Client: The target is cyanovirin from Pseudomonadota, and the site lies mostly on its strands, with a few loop residues. The binder is a helical minibinder of 84 residues.

Target: MSRFIPAGSYQKTASHINSNLYGKARRRDQSWIASGFNISSLSGGLVNYDGALQSENDSLPVTGFIPNGSYQQTTENIAVALTAYCQKRDGSWQWASLDITSYKQGDGDIANIDGELKIQK

Starting binder: MSRKELKKKVKKEIMKAFKKDPKMIKNKKKISKFSQEKFKDPDVQQVAINVILLIGAFYPNPSEKEFEEALDNLLDEFLKQLFQ

A model of the two together, with the target as the first chain:
């Protein structure tokens, strides 16, 4: 399990569990573009290469779900979203998302409530 | 199917949905329903959801041109990662 996938009871009734980082990354020409990176399997940090976020080796430990890296100096409005295909009470499935930008382990259980991802405190 | 062919197909469906209902990009249930109806592969469904959520998060009211440019770039990034 990736360090950027939060634990929680939702994992028992969800599949295709991903964490994705988003932000406005600065390009070499000083323009800004919406950029993202699937951080579900990321073992290191991120770098901003001309507006495209890319993995980089070796980063310091993190306490939340925002990867370390030099990209933070040139990327604005950084956010992380958890997405998963969640089972509803009636047995059908739906995609759900949850903003985990500020979430830390210990902030409460992340649960699948009738096909929706929620933090329960 | 090649990455470029998949991108073209996914982009076409998302653009069609946005043109019909631009506010769908702010509605998680509409995004989920659209993705499940239009795409069969769960990995492709998730790419579509992630890209639409991102655009909706950073663009309060994007024009068609703004939406298409962001969509084009983000699909390149996420589909590339999917095909690794």
């Amino acid at each position: 399990m990736s360090r950027f996938i939060p634990a929680g009871s939702y994992q028992k009734t969800a599949s295709h569990i991903n964490s994705n980082l988003y932000g406005k990354a600065r390009r070499r020409d000083q323009s800004w573009i919406a950029s993202g990176f699937n951080i579900s399997s990321l073992s290191g940090g991120l770098v901003n290469y001309d507006g495209a976020l890319q993995s980089e080796n070796d980063s310091l430990p993190v306490t939340g779900f925002i990867p370390n890296g030099s990209y933070q100096q040139t990327t604005e409005n950084i956010a992380v979203a958890l997405t998963a295909y969640c089972q509803k009470r009636d047995g059908s499935w739906q995609w759900a998302s949850l903003d985990i930008t500020s979430y830390k382990q210990g902030d409460g259980d992340i649960a699948n409530i009738d096909g929706e991802l929620k933090i329960q405190k | 199917m090649s990455r470029k062919e998949l991108k073209k197909k996914v982009k076409k469906e998302i653009m069609k949905a946005f043109k019909k209902d631009p506010k769908m990009i702010k509605n998680k249930k509409k995004i989920s329903k659209f993705s499940q109806e239009k795409f069969k592969d769960p990995d492709v469904q998730q790419v579509a959801i992630n890209v639409i959520l991102l655009i909706g998060a950073f663009y309060p009211n994007p024009s068609e041109k703004e939406f298409e440019e962001a969509l084009d770039n983000l699909l390149d990034e996420f589909l590339k990662q999917l095909f690794q």

Consultant: Every structure here is computed, and each change in binding reflects how a prediction rates that variant's interface, with nothing measured. Replacements are always in the binder, and each step is compared with the incumbent, the best design so far.

Client: What comes of P to V at position 42 with E to Q at position 77?

Consultant: Predicted affinity is far higher, and the pair becomes the incumbent. In helix 4, V42 keeps proline's contact with target H16 and adds Y85. In helix 5, Q77 retains hydrogen bonds to target S35 and the G36 backbone, adds one to the L53 backbone and packs against A52. Unlike glutamate, glutamine can donate hydrogen bonds, which may help, though either replacement could carry the gain.

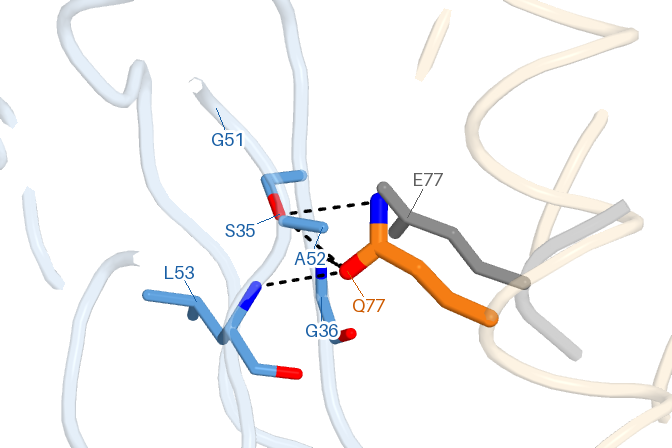
E to Q at position 77 near target S35, G36 and L53, with the old side chain gray, the new orange and the target blue. Only one of the repeated predictions is pictured each time, with dashes for its possible hydrogen bonds; the discussion ignores those that don't recur across predictions.

Client: And L to H at position 54 with N to M at position 73?

Consultant: That comes out far behind in the prediction. H54 still meets target Y22 but loses A34, while M73 stays against target I33 without asparagine's bond to the A34 backbone. Either the polar ring in a hydrophobic patch or the missing bond could be responsible.

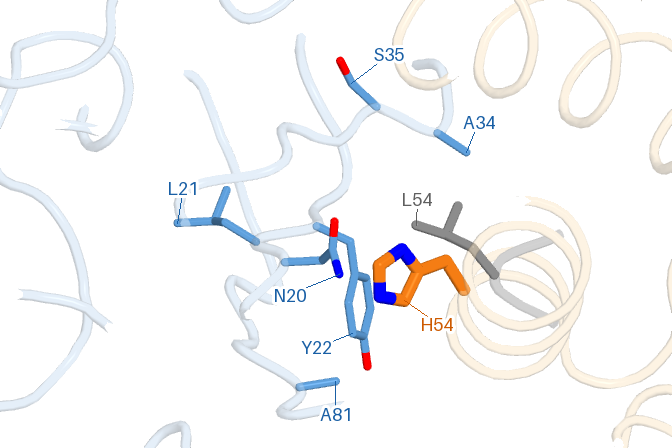
L to H at position 54, near target Y22 and A34.

Client: What about Q to H at position 46 and I to F at position 49, both in helix 4?

Consultant: Together they are predicted to boost binding, and both carry forward. H46 gives up a bond to the target's H16 backbone and makes one to T83. Where isoleucine reaches only target W95, the broader F49 ring also covers T83, A96 and S97. Elsewhere, binder K29 gains a salt bridge to target E116.

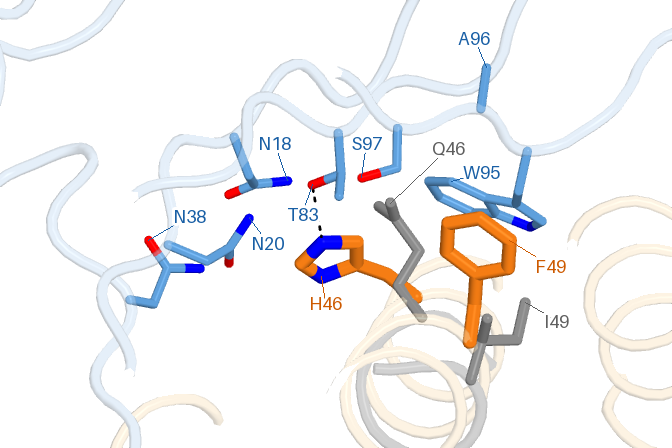
Q to H at position 46 and I to F at position 49, around target T83 and W95.

Client: How does H to Q at position 46 fare with Q to V at position 77?

Consultant: Predicted affinity is lower. Q46 finds hydrogen bonds to target H16 and N18, but V77 merely rests against target F37, losing the bonds to S35, G36 and L53. That loss is a plausible cause, though it is not isolated.

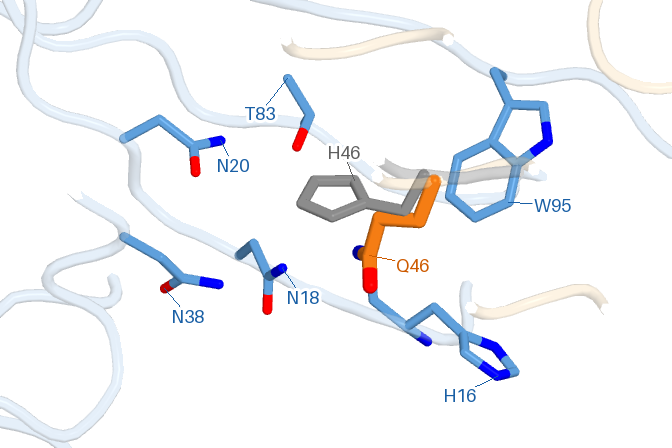
H to Q at position 46, near target H16, N18 and T83.

Client: What does V to T at position 42 do?

Consultant: The prediction is level, so valine stays. Threonine, similar in shape, adds a hydrogen bond to target H16 but loses contact with W95.

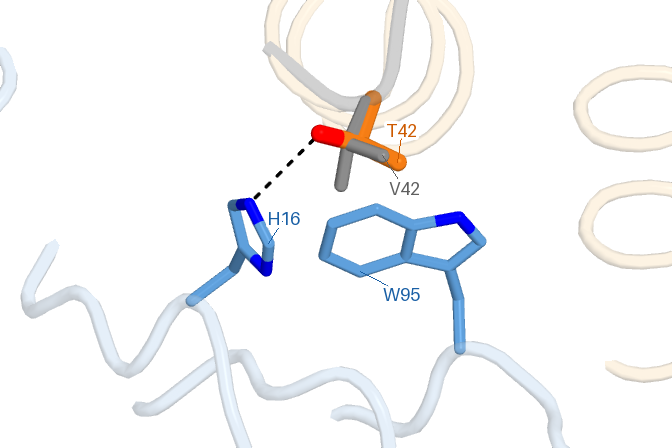
V to T at position 42, beside target H16 and W95.

Client: Take F to L at position 49 with Y to M at position 59.

Consultant: This step is predicted to diminish binding. L49 holds target T83 and W95 but falls short of A96 and S97. In the binder's loop, Y59 lies against target K24 and A34, whereas methionine finds no lasting partner. Losing either aromatic surface could matter.

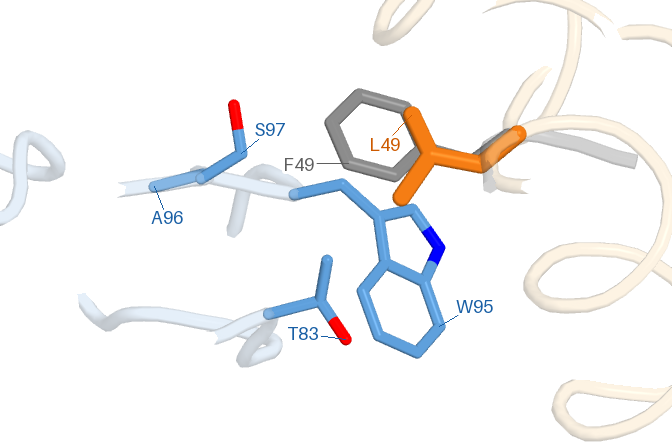
F to L at position 49, with target T83, W95, A96 and S97.

Client: And in helix 5, N to D at position 73 with F to L at position 78?

Consultant: The pair comes out behind in the prediction. Aspartate keeps target I33 but loses the bond to the A34 backbone, perhaps for want of a donor. Leucine only grazes target G36, F37 and N38, where phenylalanine packs.

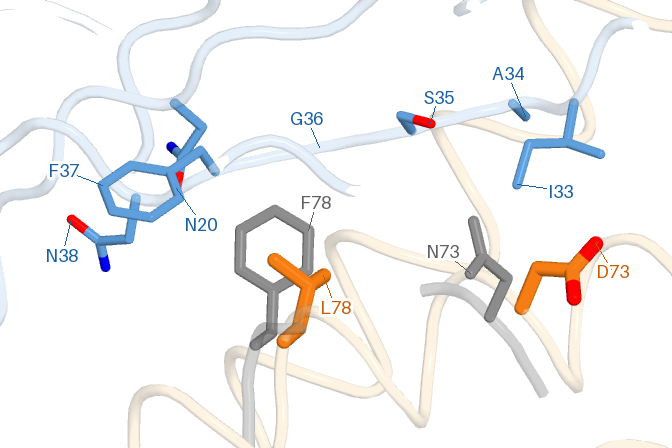
N to D at position 73 and F to L at position 78, along target I33 through N38.

Client: What if N to D at position 73 comes with F to P at position 78?

Consultant: Predicted affinity is far lower. D73 again lacks its bond, and P78 makes no stable contact with the target. Since both steps share D73, the deeper fall points to proline, which offers little surface and may disturb the helix.

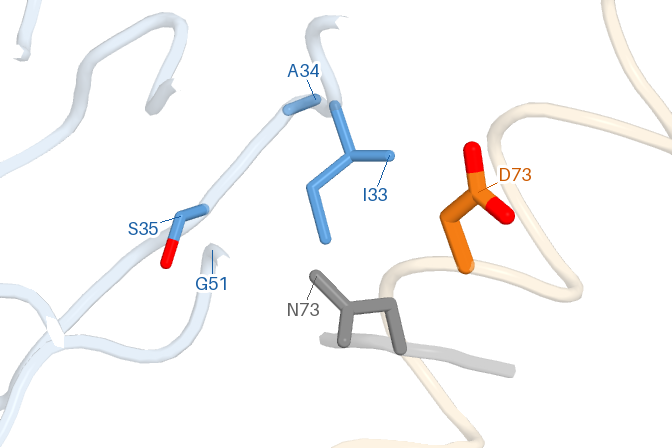
N to D at position 73, near target I33 and A34.

Client: How about F to L at position 58?

Consultant: It comes out far ahead in the prediction and joins the incumbent. This helix 4 leucine keeps target Y22, G23 and K24, exchanging N77 for A34. Binder A57 now meets target Y22, and binder Y59 and N73 gain bonds to the target backbone at A34 and G51, respectively. The smaller side chain may let its neighbors settle closer.

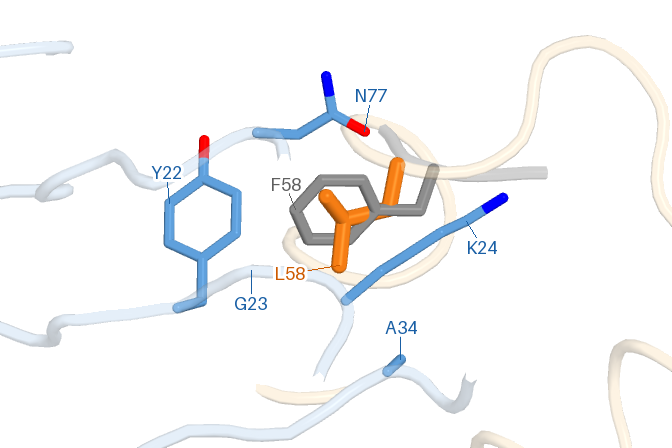
F to L at position 58, among target Y22, K24, A34 and N77.

Client: And A to Y at position 57?

Consultant: Predicted affinity hardly moves, so alanine remains. The much larger tyrosine contacts the same target residue, Y22, and gains no other partner.

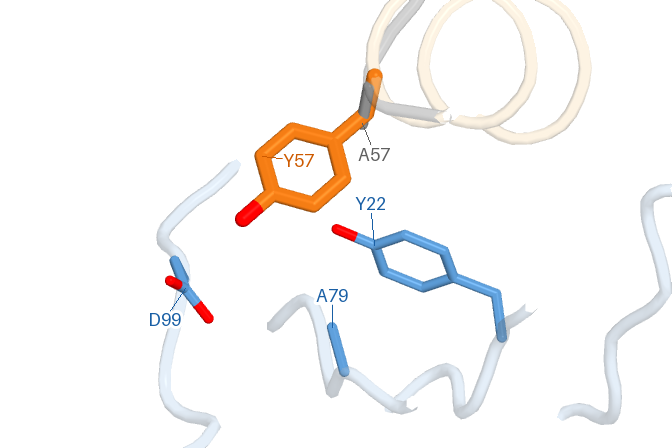
A to Y at position 57, beside target Y22.

Client: What happens with F to Y at position 49?

Consultant: It ties with the incumbent in the prediction and is not kept. The ring preserves its packing, and new hydrogen bonds to target S97 bring no clear benefit, perhaps because the hydroxyl must give up water to form them.

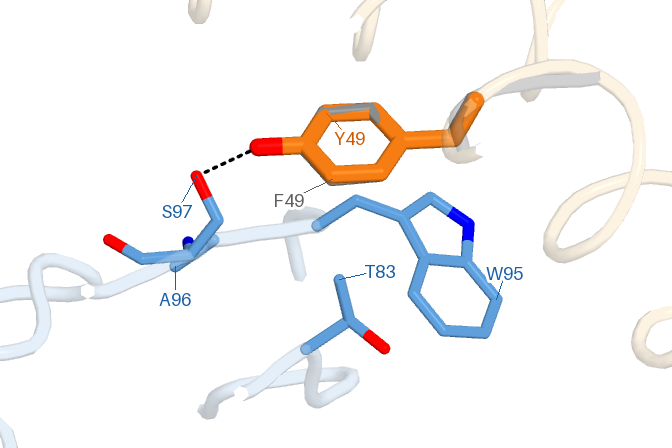
F to Y at position 49, near target W95 and S97.

Client: What about A to S at position 70, in helix 5?

Consultant: Predicted binding is about the same, and the incumbent stands. Both side chains only brush the target. Binder Y59 loses its hold on target A34 without evident cost.

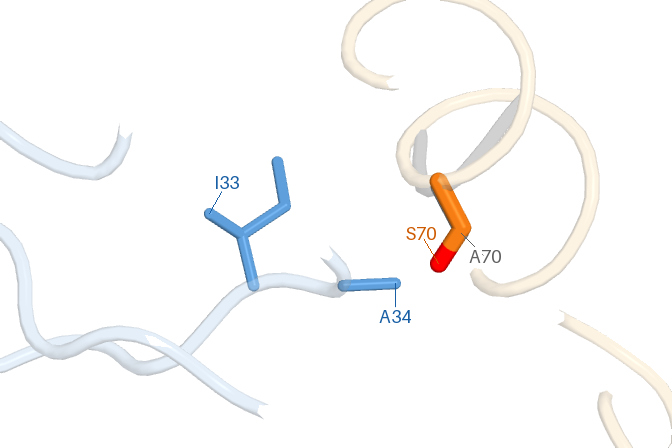
A to S at position 70, near target I33 and A34.

Client: Suppose F to Y at position 49 accompanies N to H at position 73.

Consultant: The prediction shows little change, so neither carries forward. Y49 again bonds to target S97. H73 loses the bond to target A34, but keeps the one to G51 and adds packing against S35 and A52, possibly an even trade.

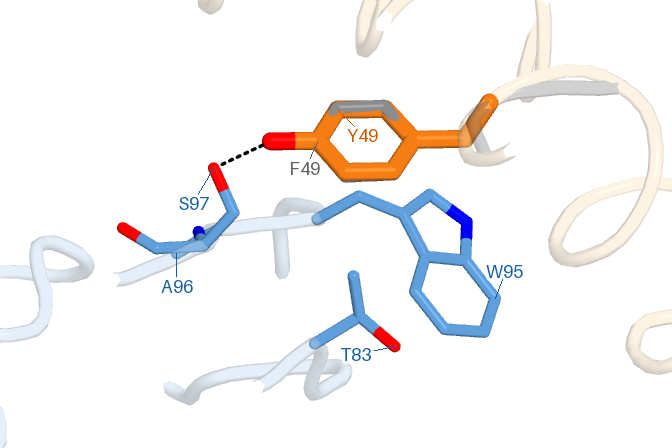
F to Y at position 49, with target T83, W95, A96 and S97.

Client: And V to I at position 42 with H to Q at position 46?

Consultant: They come out level in the prediction, leaving the incumbent in place. I42 adds target Y85, while Q46 bonds to target H16 and N18 instead of T83. Glutamine's being tolerated here suggests that binder V77 explains its earlier poor pairing.

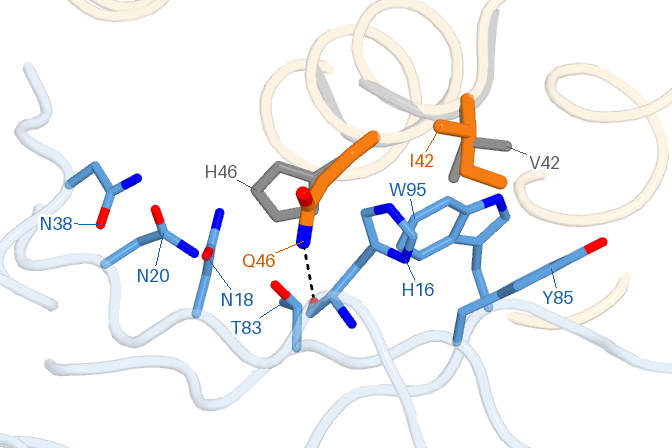
V to I at position 42 and H to Q at position 46, near target H16, N18 and Y85.

Client: How do Q to M at position 36 and L to R at position 58 fare?

Consultant: They are predicted to diminish binding. In helix 3, methionine packs among target Y85, W93 and W95 but forfeits glutamine's hydrogen bonds. The long, charged R58 bonds to the target's N77 backbone and loses G23 and A34. The two effects cannot be separated.

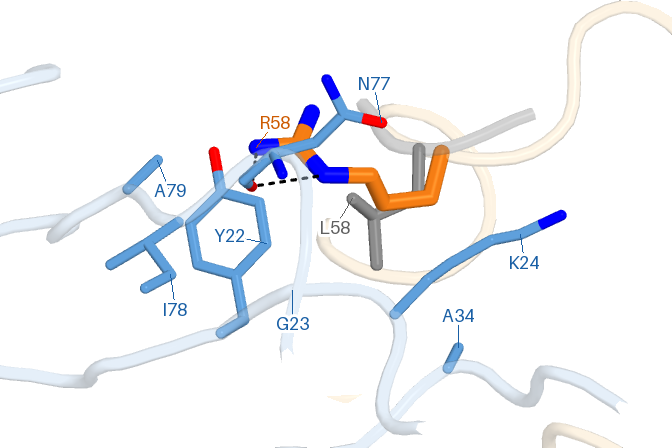
L to R at position 58, near target Y22, K24 and N77.

Client: What does H to L at position 46 do?

Consultant: Predicted affinity is essentially unchanged, and histidine stays. Leucine still packs against target N18 and W95. It cannot hydrogen-bond to target T83, but binder N50 takes up that partner, which may compensate.

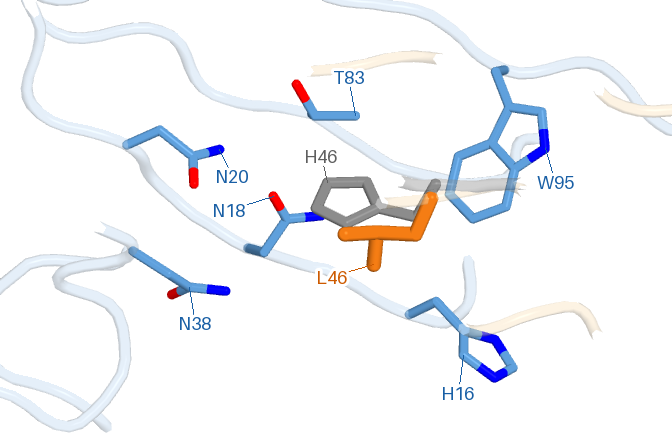
H to L at position 46, near target N18, T83 and W95.

Client: Which design is best overall?

Consultant: The one with V42, H46, F49, L58 and Q77. Its predicted affinity is far higher than the starting binder's, and its interface is modelled with confidence.

Its sequence: MSRKELKKKVKKEIMKAFKKDPKMIKNKKKISKFSQEKFKDVDVQHVAFNVILLIGALYPNPSEKEFEEALDNLLDQFLKQLFQ

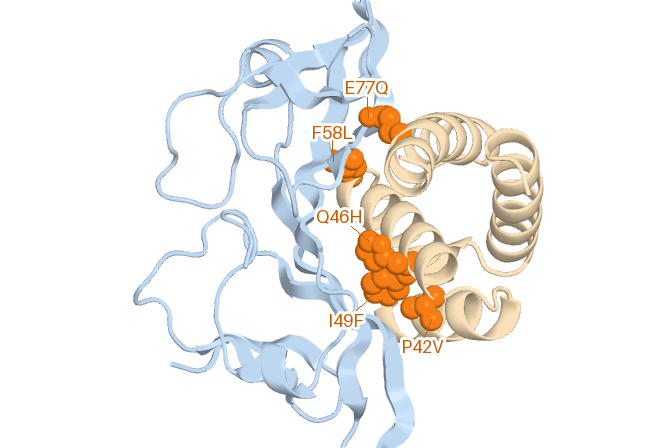
The whole complex, with the target pale blue, the binder pale orange and side chains that differ from the start as orange spheres.

Client: So what does this target want from a binder?

Consultant: The predictions favor an aromatic ring at binder position 49, across target T83 and W95 through S97, and another at 78, against target G36 through N38. They favor glutamine at 77 and 36, and a hydrogen-bond donor at 73, to engage the target's backbone. Those preferences rest on paired replacements; the clearest single gain is leucine over phenylalanine at 58, beside target Y22 and A34.

Positions 42, 46, 57 and 70 appear tolerant, and extra hydrogen bonds alone need not improve anything. The predictions argue most strongly against proline at 78 alongside aspartate at 73, and against histidine at 54 with methionine at 73. Valine at 77, arginine at 58 and losing tyrosine at 59 also warrant caution.